User: What is the target?

Model: It is a protein from Turicimonas with a MerR-type helix-turn-helix domain, and the sequence used may be just one domain of it.

User: Here are the sequences.

Target: MKIGELAKITGCQVGTIRFYETSGLLPAAPRTQGNYRVYGEEHKKALQFILHCRALDLSIDEVKELINLKSAQASDARKAHSIIENHILEINKKITQLESLKSELEFLAHKCGHDHREEKGETCCLIEALHQ

Starting minibinder, 88 residues: QFLFNINRRNLRPLLRNPPFLEYLAREFMRMSDDEGEAFFLELFSVLEGGDEDDEDGDDDDDDDDDYDELTAIYQYFMRVRRRRRRRQ

In silico complex, binder last:
Amino acid sequence: MKIGELAKITGCQVGTIRFYETSGLLPAAPRTQGNYRVYGEEHKKALQFILHCRALDLSIDEVKELINLKSAQASDARKAHSIIENHILEINKKITQLESLKSELEFLAHKCGHDHREEKGETCCLIEALHQ
Amino acid sequence: QFLFNINRRNLRPLLRNPPFLEYLAREFMRMSDDEGEAFFLELFSVLEGGDEDDEDGDDDDDDDDDYDELTAIYQYFMRVRRRRRRRQ
């Protein structure tokens, strides 16, 4: 199939498919007499795997490590588990950072919602707090 | 941001302009891995651009030469970045 058909079937943009081929995630497609690339069922399956991993926020390098692993080999199974476990740790760090950011915003919003403004002609306390 | 004024028509001559390629190489070396990936994903998306009225399937394949040029640039930048990181 041509790249346009692969893009429609997978919901992936042509430019993204070409980038994955360029970056080594997707196997290179052979060219025909018309000098266009022909994609087969193996490319579709590989692309679906790549898209699944990317939807889980795995990096290009992490996907590269996973895509060549063989399920029947115990060493590959251990490597796959290690990659996923390390990624879970990275996700937990991001959750902690976002929770801290959320708490800072809630504190700022509570401070302004808790402080009723008197008739002193003061500026917005939230805006003042952001300047600090 | 850098790419919001670049389209398929003006990108092609820039990719063949040595001063522009030197500028891109310097910017790429300052990017994090995630920023560099996003940057090239955007460049590949710009090459996909064009008239969308005839997106009935397989017409996109005729533009492989443009993608091959961008591929060569990306692979060269990746080799240079990998070499510099080994020295550090």

Where is the site?

Model: The binder's third and fourth helices lie against a target helix bearing G15, T16, R18, F19 and T22. Target loops add Q13, R31 and R37, with another patch around R54 and I60. All structures and outcomes here are computed, not measured, and reflect how a structure prediction model judges each candidate's interface.

User: The starting design is our baseline. What happens when the binder takes S to A at position 45 and D to K at position 64?

Model: The candidate ranks lower and is dropped. S45 only grazes the target, while D64 forms salt bridges with target R31 and R37. Lysine could repel those arginines, but the model finds no reliable pose, and neither substitution is isolated.

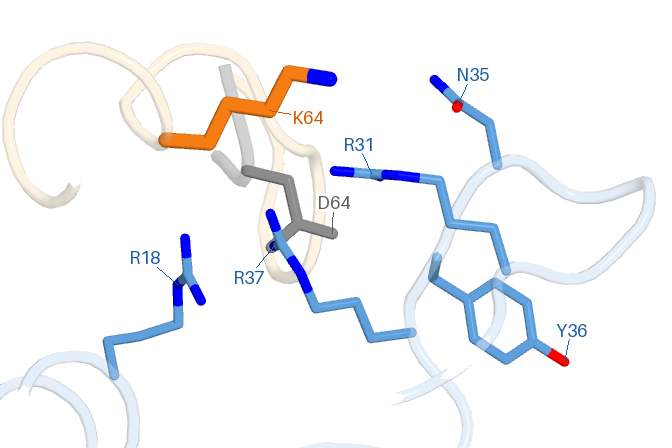
D to K at position 64 near target R18, R31 and R37, with the old side chain gray, the new one orange and target residues blue. Dashes in these pictures mark polar contacts in a single prediction; the description keeps to bonds found in a majority of the models.

User: What about E to G at position 48?

Model: By the model, this is more likely to bind, and it becomes the baseline. E48 rests against target Q13 and V14 and hydrogen-bonds to the backbone of V14 and G15; glycine makes no lasting contact. The contacts don't explain the gain, though an acid may be costly to fit here.

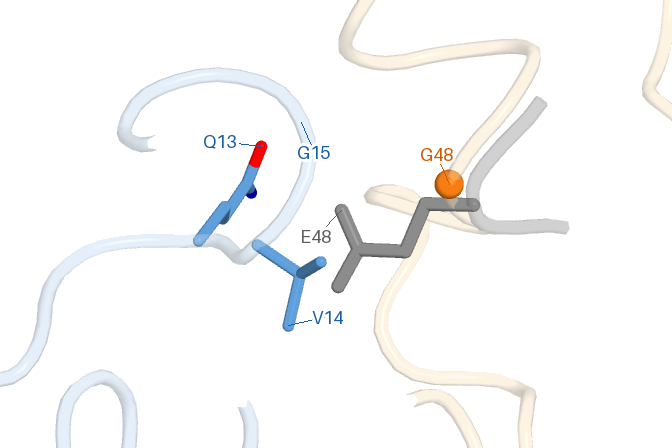
E to G at position 48, beside target Q13, V14 and G15.

User: And G to Y at position 50?

Model: The ranking holds about level, so G50 stays. Neither residue at this binder loop position keeps in touch with the target.

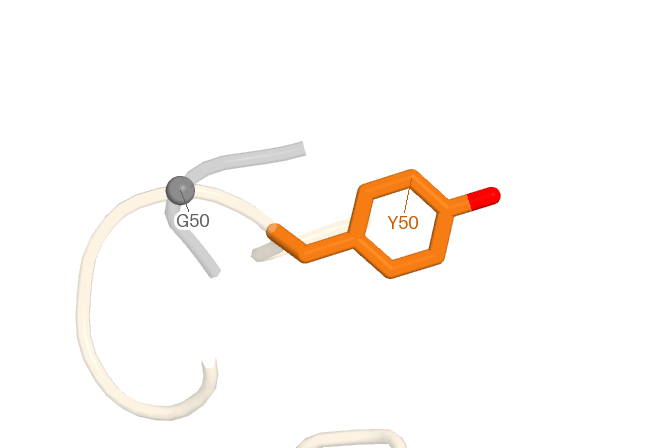
G to Y at position 50, with the old binder overlaid on the new pose and no target residue close enough to draw.

User: How about L to Q at position 41, S to N at position 45 and Y to F at position 67?

Model: This candidate ranks far higher, and all three carry forward. L41 leans on target T16 and F19; Q41 keeps F19 and hydrogen-bonds to T16. Where S45 hardly reaches the target, N45 hydrogen-bonds to Q13 and T16, including the T16 backbone. F67, like the tyrosine, covers target V14, G15 and R18. Amides plausibly suit this polar spot, but the credit can't be divided.

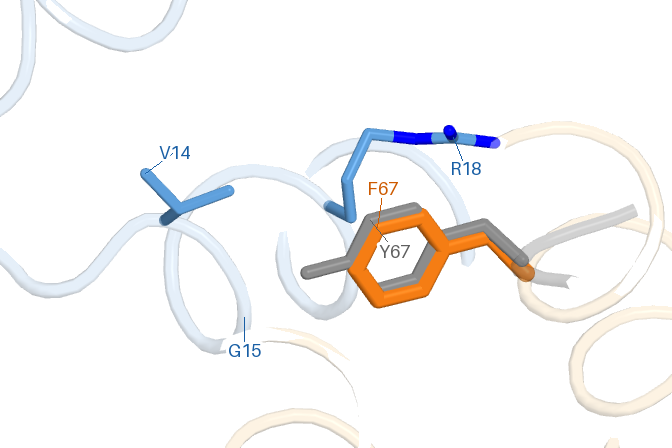
Y to F at position 67, by target V14, G15 and R18.

User: What do F to L at position 40 and Q to E at position 41 do?

Model: They make binding less likely, by the model, and are set aside. L40 still meets target F19, and E41 keeps the T16 hydrogen bond while adding a salt bridge to target R54. But the pose shifts, and binder F67 leaves V14 and G15. The smaller leucine may support the interface less well.

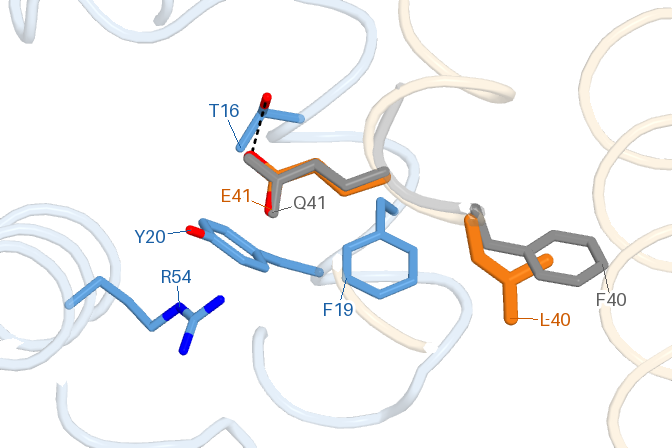
Q to E at position 41 and F to L at position 40, near target T16, F19 and R54.

User: Suppose we combine Q to E at position 41, E to Q at position 42 and D to E at position 64.

Model: The rank is much the same, and the baseline stands. E41 retains glutamine's contacts with target T16 and F19, and position 42 stays off the interface. E64 bridges to target R18 and R37 in place of R18 and R31, trading one arginine for another.

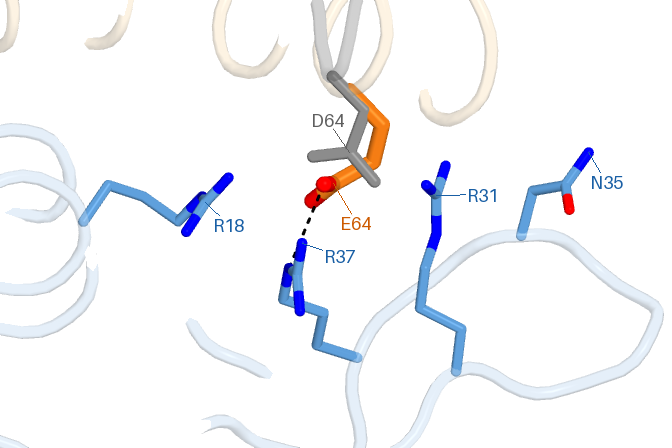
D to E at position 64, among target R18, R31 and R37.

User: What about D to T at position 34 with F to I at position 44?

Model: The pair ranks far lower and is discarded. D34 only brushes target S59, and T34 has no stable partner. F44 spans target G15, R18, F19 and T22, whereas I44 reaches just G15 and F19 in a shifted pose. Losing the broad ring is the likelier cause, though it isn't tested alone.

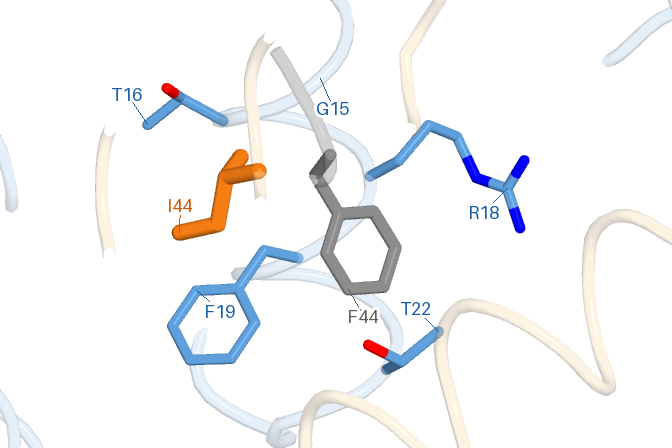
F to I at position 44, facing target G15, R18, F19 and T22.

User: And D to E at position 64 by itself?

Model: There is no appreciable change in rank, so D64 remains. The longer acid keeps the salt bridges to target R18 and R31 and also reaches R37, without evident benefit.

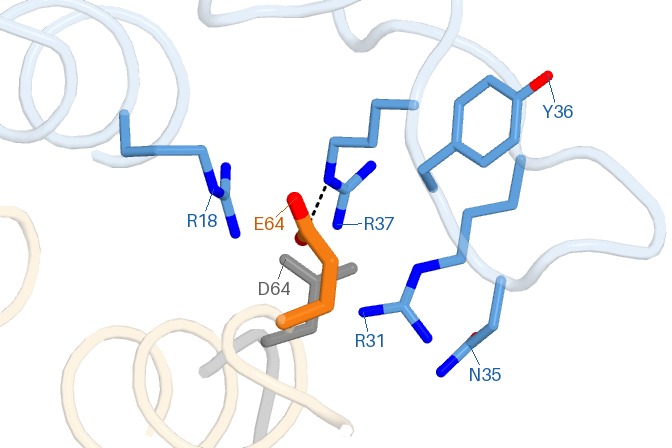
D to E at position 64, with target R18, R31 and R37.

User: What comes of E to D at position 37, G to A at position 48 and F to L at position 67?

Model: The model finds this about as likely to bind, and the baseline is unchanged. D37 still touches target I60 and is no longer close to the like-charged D61. A48 picks up target V14, while L67 keeps R18 but loses V14 and G15. Small gains and losses may cancel.

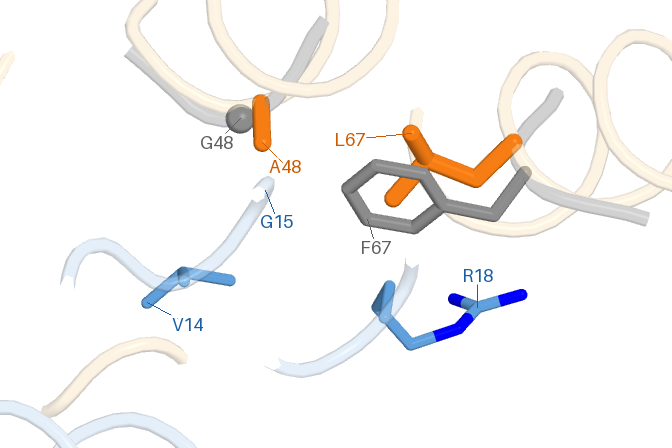
F to L at position 67 and G to A at position 48, near target V14, G15 and R18.

User: How do Q to S at position 41 and F to H at position 44 fare?

Model: They rank lower and are not kept. The binder adopts a different pose, with S41 against target Q13 instead of T16 and F19. H44 hydrogen-bonds to R18 and touches V14 and G15, but gives up F19 and T22. These smaller side chains seem unable to anchor the earlier arrangement.

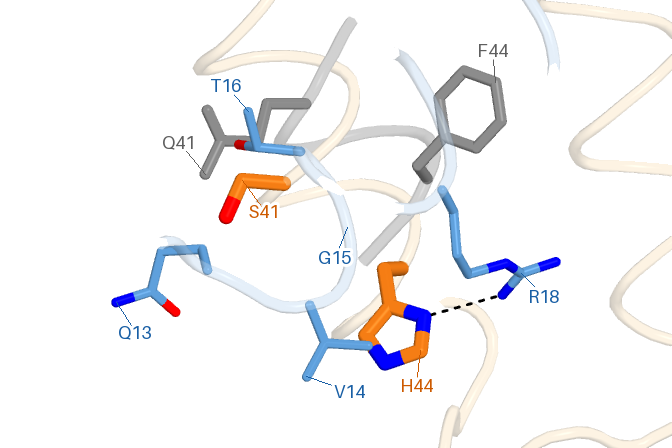
F to H at position 44 and Q to S at position 41, near target Q13, T16 and R18, with the old binder overlaid on the new pose.

User: What about F to Y at position 40, T to F at position 71 and Q to D at position 75?

Model: By the model, binding is far less likely, so the baseline stays. Y40 keeps target F19, and position 75 skims T22 either way. F71 lies against target R18 and T22 but cannot make threonine's hydrogen bond to T22. The pose shifts, pulling binder Q41 off F19. Bulk at 71 is one possible cause.

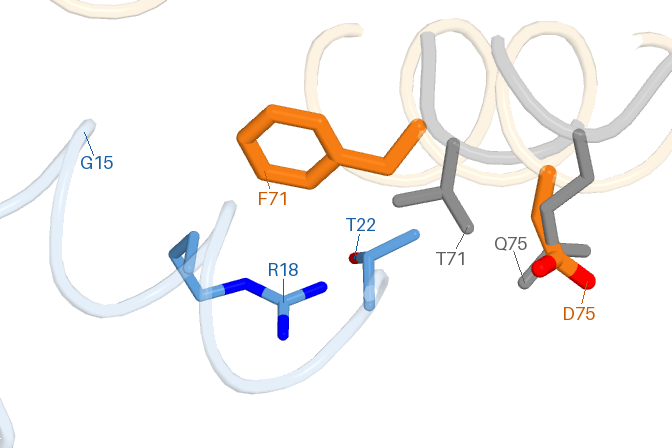
T to F at position 71 and Q to D at position 75, near target R18 and T22.

User: And N to L at position 45?

Model: It ranks lower, so N45 stays. Leucine is similar in size and still touches target Q13, but its side chain cannot hydrogen-bond to Q13 or T16. Binder Q41 loses its T16 bond too, suggesting that the asparagine supports a polar network.

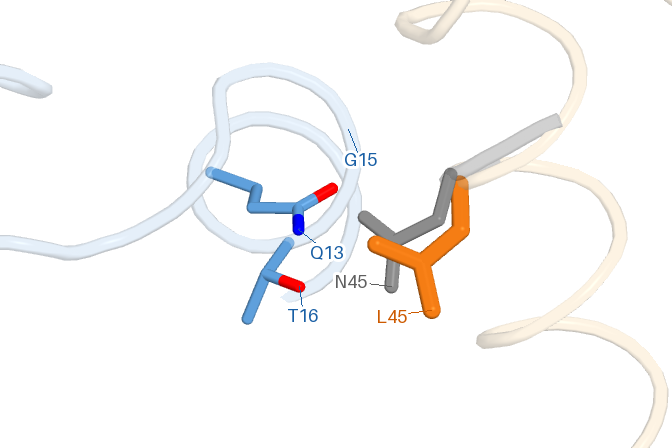
N to L at position 45, beside target Q13, G15 and T16.

User: What does D to N at position 64 do?

Model: The rank barely moves, and it isn't adopted. Salt bridges to target R18 and R31 give way to hydrogen bonds with R18 and the N35 backbone, while R31 stays in contact. A negative charge appears dispensable here.

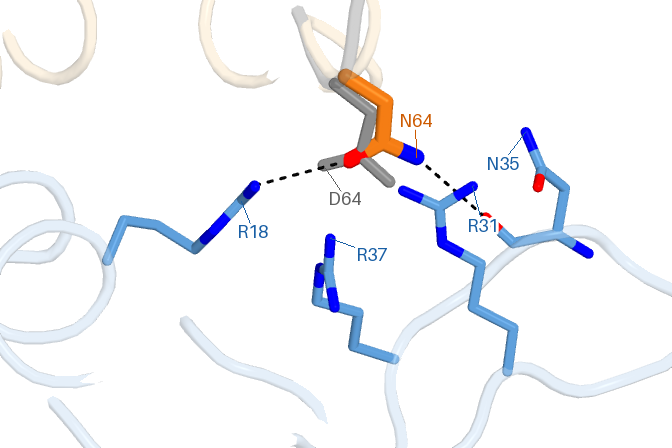
D to N at position 64, near target R18, R31 and N35.

User: How about Q to E at position 41 with G to D at position 48?

Model: This candidate is less likely to bind, by the model, and is left behind. E41 preserves the contacts with target T16 and F19. D48 settles against V14 and G15, and binder F67 loses both. Since removing an acid at 48 helps earlier, D48 is the stronger suspect.

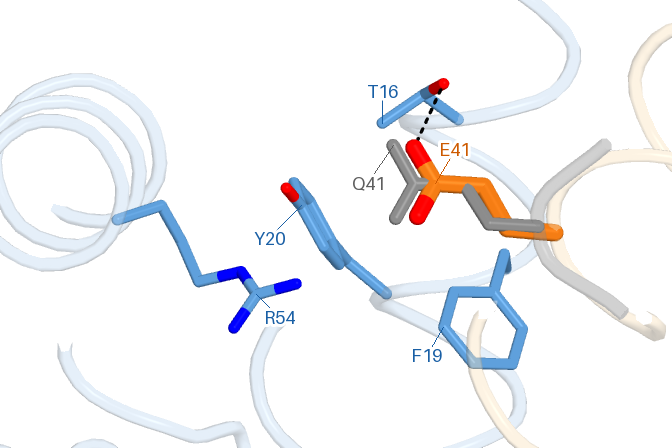
Q to E at position 41, near target T16, F19 and R54.

User: And D to E at position 68?

Model: It ranks about even, and D68 is retained. Glutamate keeps the salt bridges to target R18 and R37 and loses R31, apparently at little cost.

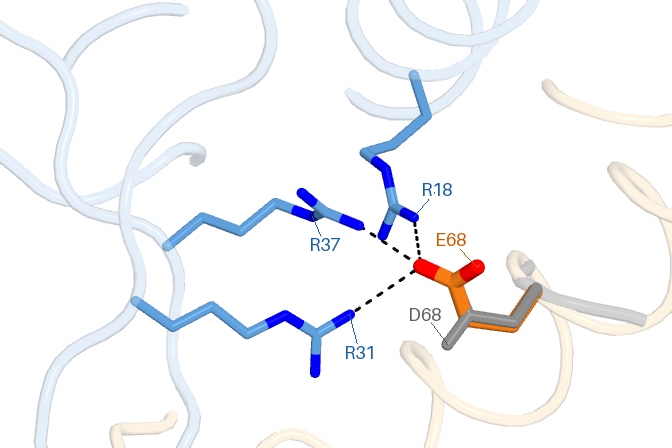
D to E at position 68, facing target R18, R31 and R37.

User: What happens with F to M at position 44 and F to W at position 67?

Model: The rank falls sharply, and neither is kept. In the baseline, both phenylalanines lie over target G15 and R18. Flexible methionine and bulkier tryptophan may fit poorly there, but without a trustworthy pose the cause is uncertain.

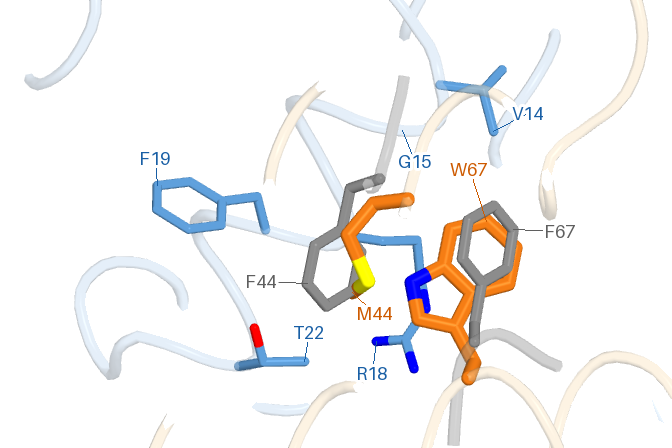
F to M at position 44 and F to W at position 67, around target G15, R18 and F19.

User: What about D to R at position 34 with D to E at position 64?

Model: This ranks higher and becomes the baseline. D34 scarcely touches target S59; R34 lies along it, forming a salt bridge and a backbone hydrogen bond with D57, despite positive R54 and K94 nearby. Binder E37 and Q41 also gain bonds to R54. E64 adds target R37 as before, but makes no difference alone, so R34 probably drives the gain.

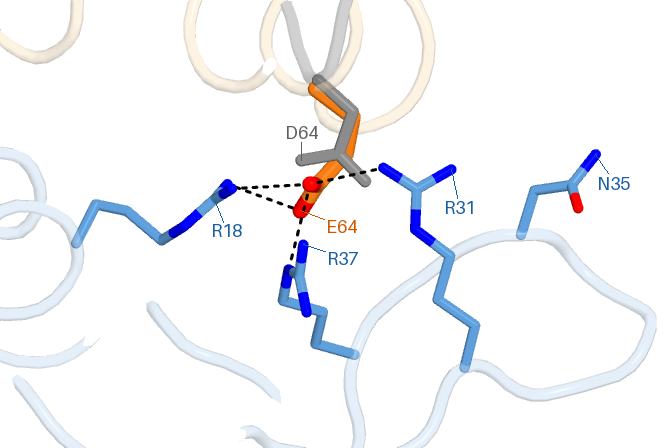
D to E at position 64, beside target R18, R31 and R37.

User: Which design is best overall?

Model: That last candidate, which carries R34, Q41, N45, G48, E64 and F67. It ranks far above the start, with a confidently predicted interface.

Final sequence: QFLFNINRRNLRPLLRNPPFLEYLAREFMRMSDREGEAFFQELFNVLGGGDEDDEDGDDDDDDEDDFDELTAIYQYFMRVRRRRRRRQ

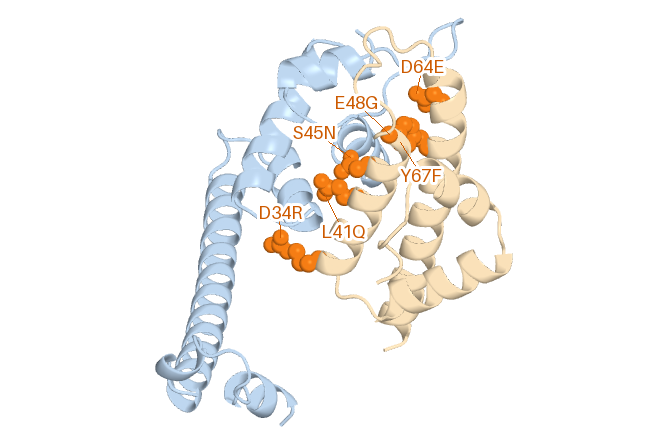
The final complex, with the target pale blue, the binder pale orange and side chains that differ from the start as orange spheres.

User: So what does this target want from a binder?

Model: The predictions favor a nonpolar center, with binder F44 across target G15, R18, F19 and T22, flanked by F40, F67 and Y74. Around it they favor polar partners: binder Q41 and N45 for target T16 and Q13, T71 for T22, and R34 and E37 for D57 and R54. Acids at binder positions 64 and 68 suit the target's arginines, though their length matters little and asparagine also serves at 64.

They argue against leucine at 45 and acids at 48. With less certainty, since these substitutions come in combinations, they also disfavor lysine at 64, large rings at 71 and replacing F44.